# Nanobody replacements against the Holliday junction resolvase RecU

The target is RecU from Bacillales, an enzyme that cuts four-way DNA junctions. The site combines strands bearing hydrophobic side chains with neighbouring helices and loops.

Target sequence, possibly a single domain: MKNPCDFMLYKIPNIYLLELKSHKGKSIPFGAIQPYQIESLYRFSSIDGVVAGFVFNYRDVKETYFVDAVAVYQFYHDSERKSFSLDWARENGIFIPQKLKRTRYQFDL

Starting nanobody: QLQLVESGGGLVQAGGSMRLSCAASRNDADLQFGWHRQAPGKQRELVAKILKKYALYADSVKGRFTISRDNTKNTVYLQMNSLKVEDTAVYYCAAPMFLEPENYWGQGTQVTVSS

Modelled complex:
């Protein structure tokens, strides 16, 4: 697998490596995420100038969060629960404001 | 805007301990704080970062350095134990905002570890 994520974005001074996951309901199950992506983005997040992580979109509540790969990795390996709940994302992520363009959030990162 | 002021650097003998402080002018919940260092003639490297309760460390400092934040004092700390000569560098506090055009950086504080 050559590509660990959906988007690579350069926004001075950082490179952003972002994997997008959109899910109906209040949780994104671990099974919806490739373990290779978690491992790779975690490794990249230790590089100066790289911001790596996941963009979790909770469709039913129209809330989107960026969660750094470090938090995703550590929770994935340490948690007894097997999902990234909305409450967990609210606590551990950065809220991404939505612009309503055709009822979708804007990925103009 | 956001202003960061490092303090706590200086001269310390190898094997010793030192704590760096980074005072922030505000402490928004979305701020991710990091400590970076740059030794003479070397590229700047990430030492540690903290996002709320999760922390990451460079392999070279794992088990020796601890990052923490005290939101009541708007301060981020780097506790450095078992210091080595190769830890000698200027240490910078940084607080990038997600998708902001520039990171916020402190002025840096010199740490010198003598043998």
């Amino acid at each position: 697998m050559k590509n660990p994520c959906d988007f690579m974005l350069y926004k001075i001074p950082n490179i952003y490596l972002l994997e997008l996951k959109s899910h109906k309901g209040k949780s994104i199950p671990f099974g919806a995420i490739q373990p290779y992506q978690i491992e790779s983005l975690y490794r990249f997040s230790s590089i100066d100038g790289v911001v790596a992580g996941f963009v979790f979109n909770y469709r039913d509540v129209k809330e989107t969060y960026f969660v750094d790969a470090v938090a995703v990795y550590q929770f994935y390996h340490d948690s007894e629960r097997k999902s990234f709940s909305l409450d967990w994302a609210r606590e551990n992520g950065i809220f991404i404001p939505q612009k309503l363009k055709r009822t979708r959030y804007q990925f103009d990162l | 805007q956001l202003q960061l002021v490092e303090s706590g650097g200086g001269l310390v003998q190898a094997g010793g301990s030192m704590r760096l402080s980074c005072a922030a002018s505000r402490n928004d919940a979305d701020l991710q704080f990091g400590w970076h260092r740059q030794a003479p003639g070397k590229q700047r490297e990430l030492v540690a970062k903290i996002l709320k309760k999760y922390a990451l460390y460079a392999d070279s400092v794992k088990g020796r350095f601890t990052i923490s934040r005290d939101n009541t004092k708007n301060t981020v700390y780097l506790q450095m134990n078992s210091l080595k000569v190769e830890d000698t560098a200027v240490y910078y506090c940084a607080a990038p905002m997600f998708l902001e055009p520039e990171n916020y950086w402190g002025q840096g504080t010199q740490v010198t570890v003598s043998s």

All structures and binding effects described here are computed predictions, not measurements. Numbering runs sequentially along each chain and follows no antibody scheme. Residues belong to the binder unless marked as the target's. Each mutant is built on the best design so far, called the template.

Mutant 1. Once serine replaces Leu99 and threonine replaces Asn103, both in CDR3, the binder is predicted to grip about as tightly as the template. Leu99 lies against target Lys11, Tyr16 and Leu109, with a backbone hydrogen bond to that tyrosine, whereas serine makes no lasting contact. Thr103 preserves the contacts with target Pro13 and Asn14. New packing between Leu51 and target Ile94 may offset the loss. The template is unchanged.

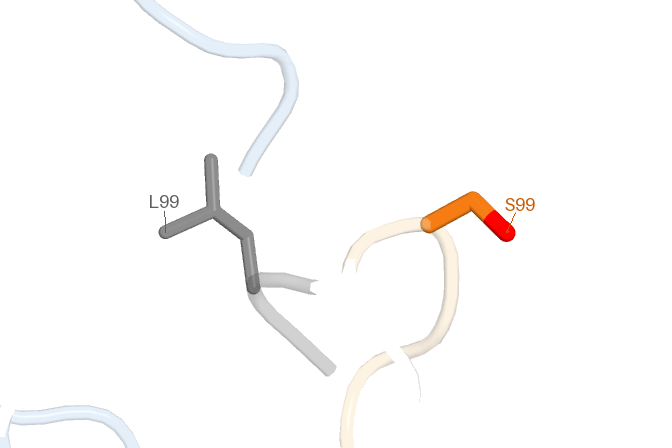
Serine in place of Leu99, with the old binder overlaid on the new pose, the old side chain gray, the new one orange, and no target residue (otherwise blue) near enough to draw. Only one of the repeated predictions is pictured each time, with dashes for its possible hydrogen bonds; a bond that most other predictions lack is treated as absent in the text.

Mutant 2. The variant with tryptophan in place of Asp30 (CDR1) and leucine in place of Pro96 (CDR3) far outperforms the template in predicted binding. Asp30 meets only target Ile94, while tryptophan also reaches target Pro97 and Leu100. Leu96 rests on target Val51, where proline had no stable partner. Added hydrophobic burial plausibly outweighs losses that include the salt bridge from Arg44 to target Asp48. This mutant becomes the template.

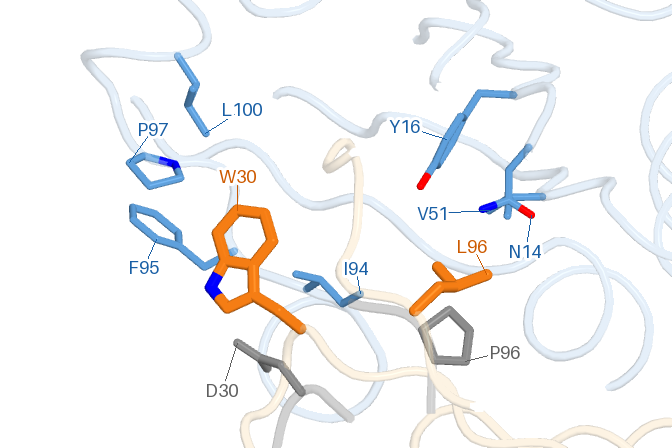
Tryptophan in place of Asp30 and leucine in place of Pro96, with target Val51, Ile94, Pro97 and Leu100.

Mutant 3. Aspartate in place of Trp30, with threonine in place of Glu100 (CDR3), renders the binder more potent in modelled binding. Position 30 again touches only target Ile94, so the tryptophan is dispensable and Leu96 probably explains the earlier gain. Thr100, like glutamate, merely grazes target Lys11 and Tyr16. The benefit may be indirect, as Tyr54 gains contact with target Trp88 and Phe98 with target Leu18. Both replacements enter the template.

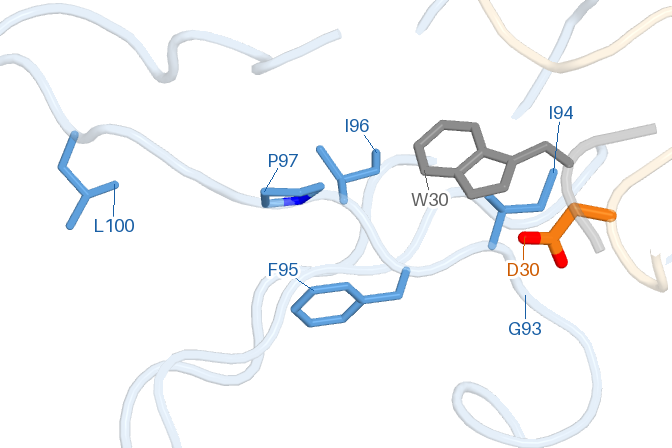
Aspartate in place of Trp30, with target Ile94, Pro97 and Leu100.

Mutant 4. Valine in place of Tyr54 and glutamine in place of Leu56, both in CDR2: a predicted regression from the template. Tyr54 fits against target Ala71, Gln74, Trp88 and Asn92 and hydrogen-bonds to the tryptophan, but valine reaches only target Val70 and Ala71. Gln56 gains a hydrogen bond to target Ser45 while giving up leucine's contact with target Tyr42. Reduced packing on these helices is a likely cause, and neither replacement is kept.

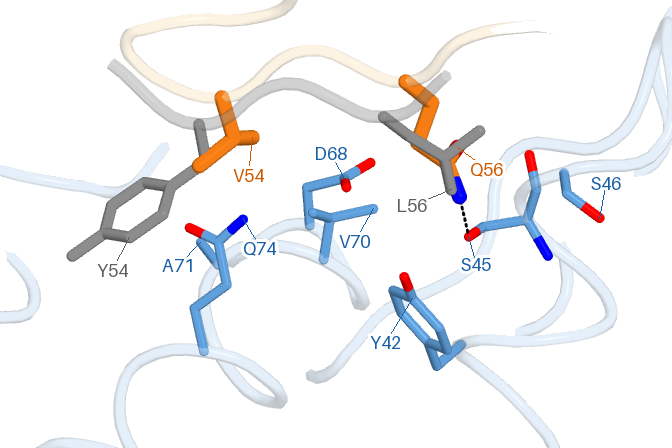
Valine in place of Tyr54 and glutamine in place of Leu56, with target Tyr42, Ser45, Val70 and Ala71.

Mutant 5. It would seem that serine in place of Leu99 and threonine in place of Asn103, repeated on the present template, leave predicted affinity far lower. Serine abandons target Tyr16 and Leu109, and Thr103 holds target Asn14 but loses target Pro13. The backbone hydrogen bond between Glu102 and target Ile12 also disappears. A pair tolerated earlier is thus rejected here, perhaps because the altered CDR3 depends more on these anchors.

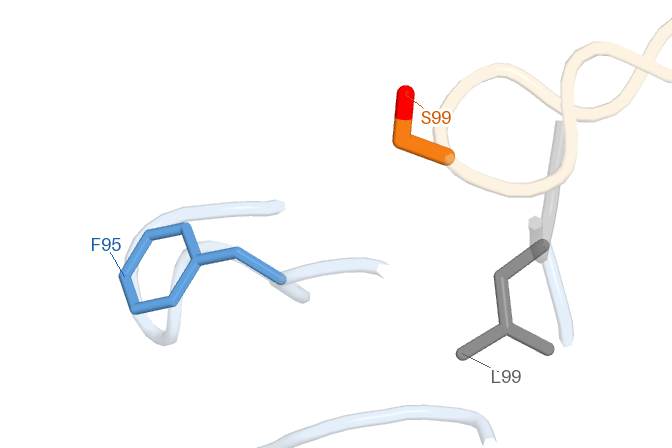
Serine in place of Leu99, with the old binder overlaid on the new pose and target Phe95 drawn.

Mutant 6. With valine in place of Asp30 and arginine in place of Ala55 (CDR2), the modelled binder appears to fall far short of the template. Valine only brushes target Ile94, on which aspartate rested, while Arg55 retains the backbone hydrogen bond to target Gln74. These small local changes hardly explain the drop, although Leu51 and Leu96 also lose hydrophobic contacts. The template stands.

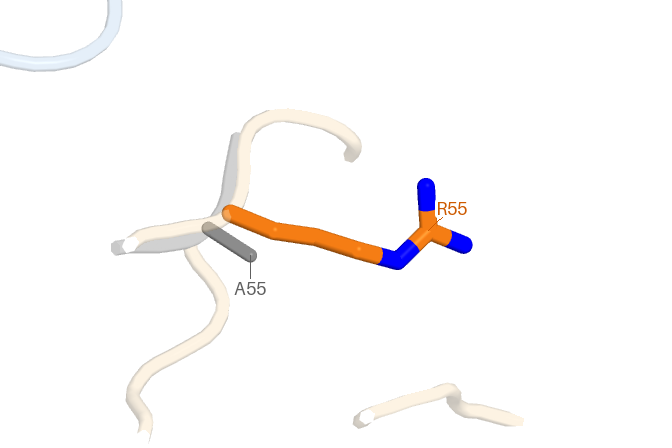
Arginine in place of Ala55, with no target residue near enough to draw.

Mutant 7. Once tyrosine replaces Ala55 and glutamine replaces Leu96, the binder is expected to grip far more loosely. Position 55 keeps its backbone bond, but neighbouring Tyr54 loses its packing against target Trp88. Gln96 trades contact with target Val51 for a hydrogen bond to target Tyr16. A polar amide may be a poor substitute beside valine, though the bulky Tyr55 could share the blame. Both are dropped.

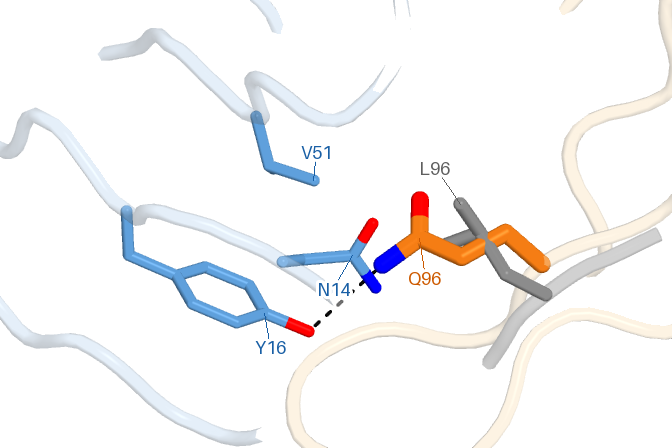
Glutamine in place of Leu96, with target Asn14, Tyr16 and Val51.

Mutant 8. The variant with proline in place of Ala55 and serine in place of Leu99 greatly underperforms the template in computed binding. Proline maintains the bond to target Gln74, but serine again lets go of target Tyr16 and Leu109. Leu96, Phe98 and Glu102 each lose a contact too, suggesting a wider shift of CDR3. Neither replacement is retained.

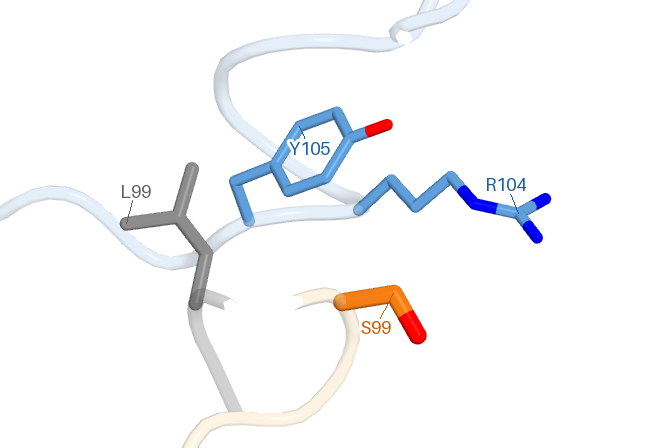
Serine in place of Leu99, with the old binder overlaid on the new pose and target Arg104 and Tyr105 drawn.

Mutant 9. Arginine in place of Phe98, with aspartate in place of Thr100, renders the binder far less potent in predicted binding. Phe98 nestles among target Tyr16, Leu18, Phe66, Ile94 and Ile96, of which arginine keeps only Ile94. Asp100, like threonine, stays peripheral. A charged group probably suits this hydrophobic patch poorly, and the mutant is set aside.

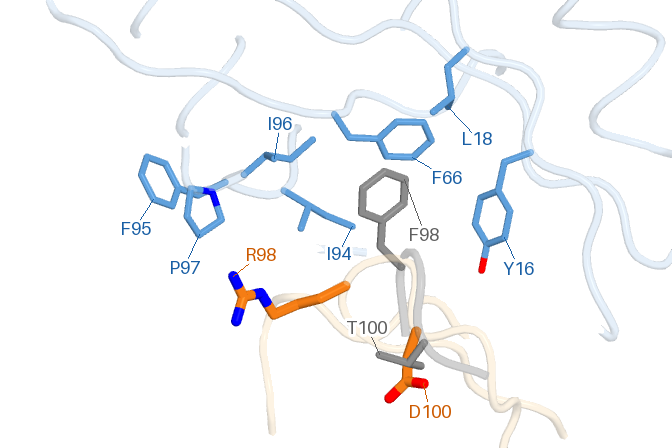
Arginine in place of Phe98 and aspartate in place of Thr100, with target Tyr16, Leu18, Phe66, Ile94 and Ile96.

Mutant 10. Leucine in place of both Tyr54 and Ala55: a large predicted regression from the template. Of tyrosine's four partners, Leu54 retains only target Ala71, and Leu55 loses the backbone bond to target Gln74. Framework residues His36 and Leu46 also part from target Asp48. Hydrophobic character alone seems insufficient for this stretch of CDR2, and the template stays.

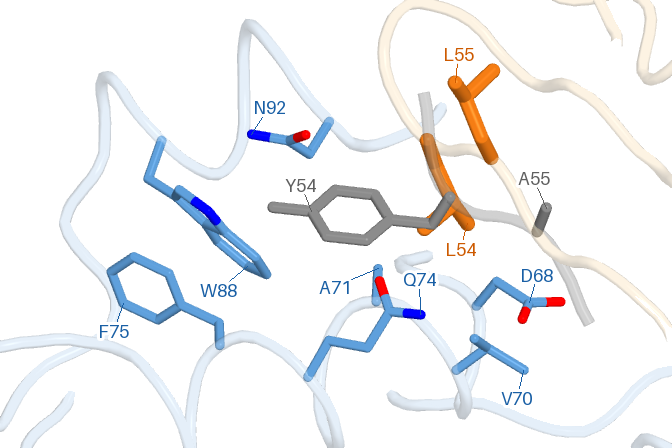
Leucine in place of Tyr54 and Ala55, with target Ala71, Gln74, Trp88 and Asn92.

Mutant 11. It would seem that phenylalanine in place of Tyr54 and leucine in place of Ala55 leave computed affinity lower. The ring holds target Ala71 and Asn92 but loses target Gln74 and Trp88, and Leu55 again lacks the backbone bond. The drop is milder than in mutant 10, which differs only at position 54, so an aromatic ring appears preferable to leucine there. The pair is not carried forward.

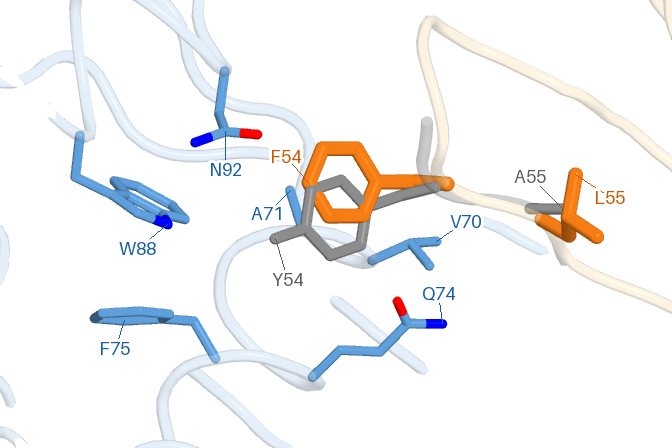
Phenylalanine in place of Tyr54 and leucine in place of Ala55, with target Ala71, Gln74, Trp88 and Asn92.

Mutant 12. With phenylalanine in place of Tyr54 and serine in place of Leu99, the binder is predicted to trail the template by a wide margin. Lacking the hydroxyl, Phe54 makes no hydrogen bond to target Trp88, while Ser99 gives up all of leucine's contacts. Two separate anchors are probably weakened at once, and both replacements are discarded.

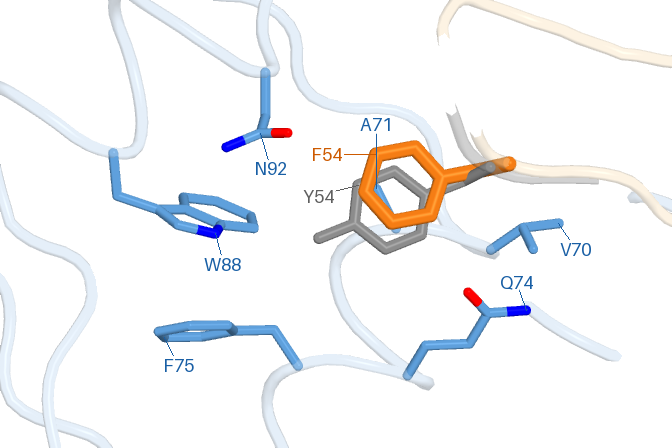
Phenylalanine in place of Tyr54, with target Ala71, Gln74, Trp88 and Asn92.

Mutant 13. Once arginine replaces Ala55 and tryptophan replaces Leu96, the modelled grip is far looser than the template's. Arg55 preserves the bond to target Gln74, but tryptophan scarcely reaches target Val51, where leucine sat snugly. The indole may be too bulky, although Arg55 also features in the large loss of mutant 6. Neither is adopted.

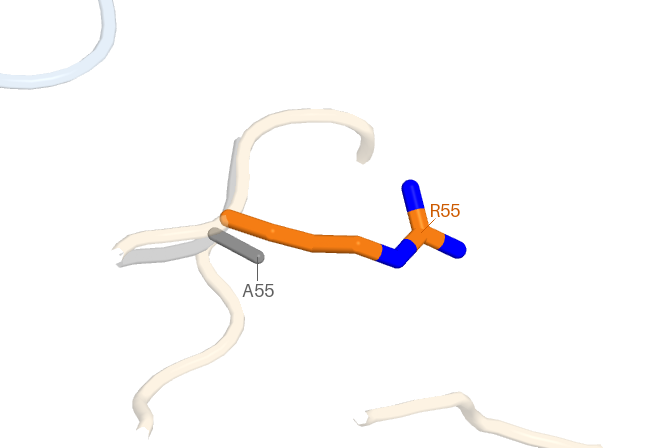
Arginine in place of Ala55, with no target residue close enough to show.

Mutant 14. The variant with histidine in place of Lys52 (CDR2) and aspartate in place of Leu99 greatly underperforms the template in predicted binding. Histidine preserves lysine's contacts with target Asn92 and Gly93. Aspartate leaves target Tyr16 and Leu109 for target Leu100, and Phe98 slips off target Ile94. Putting a charge at a hydrophobic anchor is the likelier cause. The template remains.

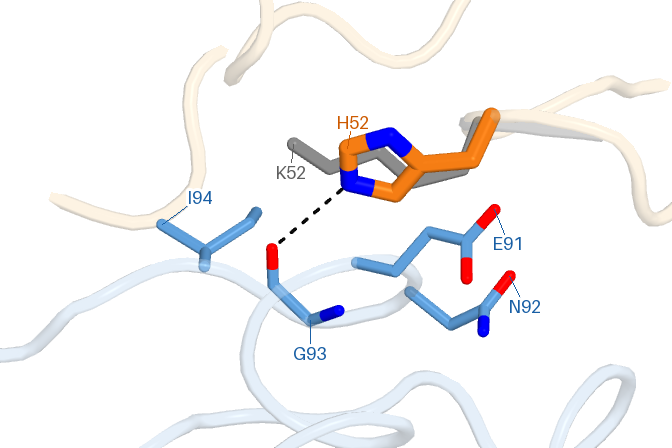
Histidine in place of Lys52, with target Glu91, Asn92, Gly93 and Ile94.

Mutant 15. Methionine in place of Phe98, with tryptophan in place of Glu102, renders the binder far less potent in computed binding. Methionine keeps target Phe66 and Ile94 and adds target Val51, but misses the ring's other three partners. Trp102 loses the backbone pairing with target Ile12, and Leu99 separates from target Tyr16. CDR3 seems less well seated overall, and the mutant is dropped.

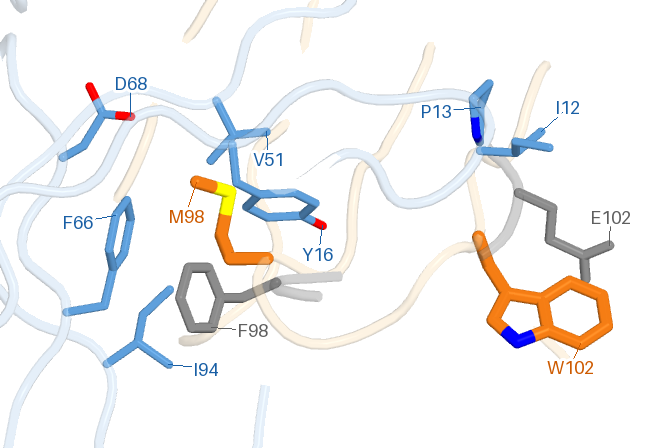
Methionine in place of Phe98 and tryptophan in place of Glu102, with target Ile12, Tyr16, Val51, Phe66 and Ile94.

Mutant 16. Serine in place of Leu96 and tryptophan in place of Phe98: a large predicted regression. Tryptophan touches the same five target residues as phenylalanine, whereas the small, polar serine loses target Val51. This points toward position 96, though strain from the larger ring cannot be excluded. The template is kept.

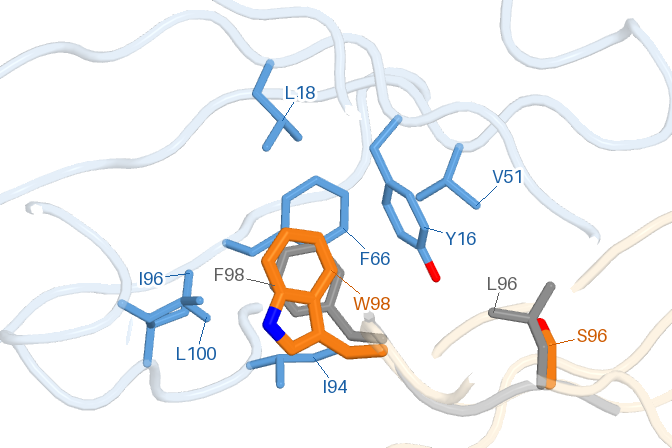
Serine in place of Leu96 and tryptophan in place of Phe98, with target Tyr16, Leu18, Val51, Phe66 and Ile94.

Mutant 17. It would seem that arginine in place of Thr100 and threonine in place of Asn103 leave predicted affinity about where it was. Position 100 still only skims target Lys11 and Tyr16, and Thr103 reproduces asparagine's contacts with target Pro13 and Asn14. This tolerance suggests that Ser99 drives the loss in mutant 5. The template does not change.

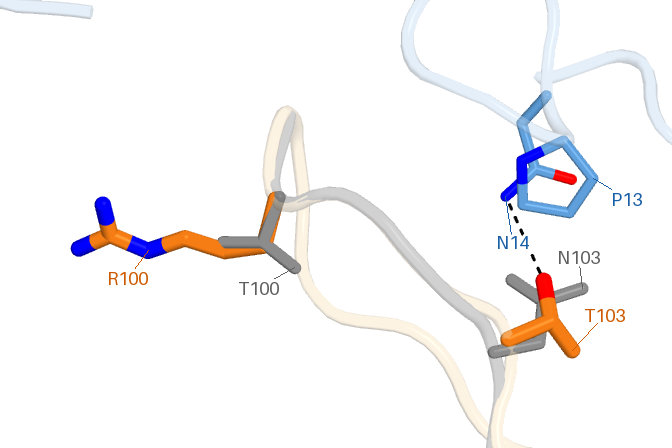
Arginine in place of Thr100 and threonine in place of Asn103, with target Pro13 and Asn14.

The best design overall is mutant 3, which is predicted to bind far better than the starting nanobody. It differs from the start only by leucine in place of Pro96 and threonine in place of Glu100.

Final sequence: QLQLVESGGGLVQAGGSMRLSCAASRNDADLQFGWHRQAPGKQRELVAKILKKYALYADSVKGRFTISRDNTKNTVYLQMNSLKVEDTAVYYCAALMFLTPENYWGQGTQVTVSS

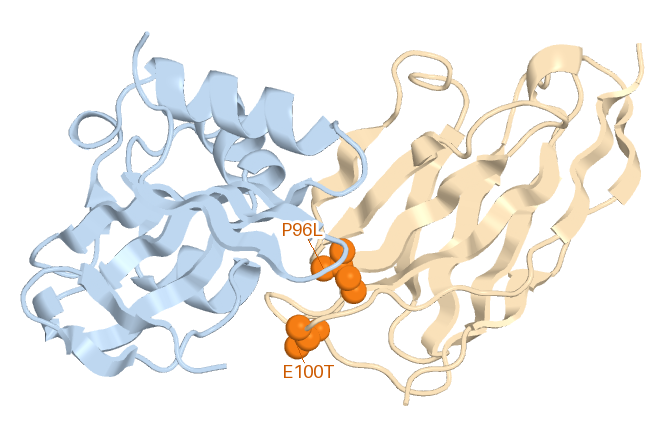
The final complex, with the target pale blue, the binder pale orange, and Leu96 and Thr100 as orange spheres.

Against RecU, the predictions favor a CDR3 with three hydrophobic anchors: Leu96 on target Val51, aromatic Phe98 in the patch around target Phe66, and Leu99 against target Tyr16 and Leu109. Beside them, the Glu102 backbone pairs with target Ile12. Position 103 accepts asparagine or threonine as a partner for target Asn14, and peripheral position 100 accepts threonine or arginine.

In CDR2 they favor Tyr54, with both its ring and its hydrogen bond to target Trp88, a small alanine at 55, and Leu56 against target Tyr42 and Val70. Because replacements come in pairs, most single-position preferences are inferences. With that caveat, the predictions argue against polar or charged residues at 96, 98 and 99, tryptophan at 96, non-aromatic residues at 54 and 98, and larger side chains at 55.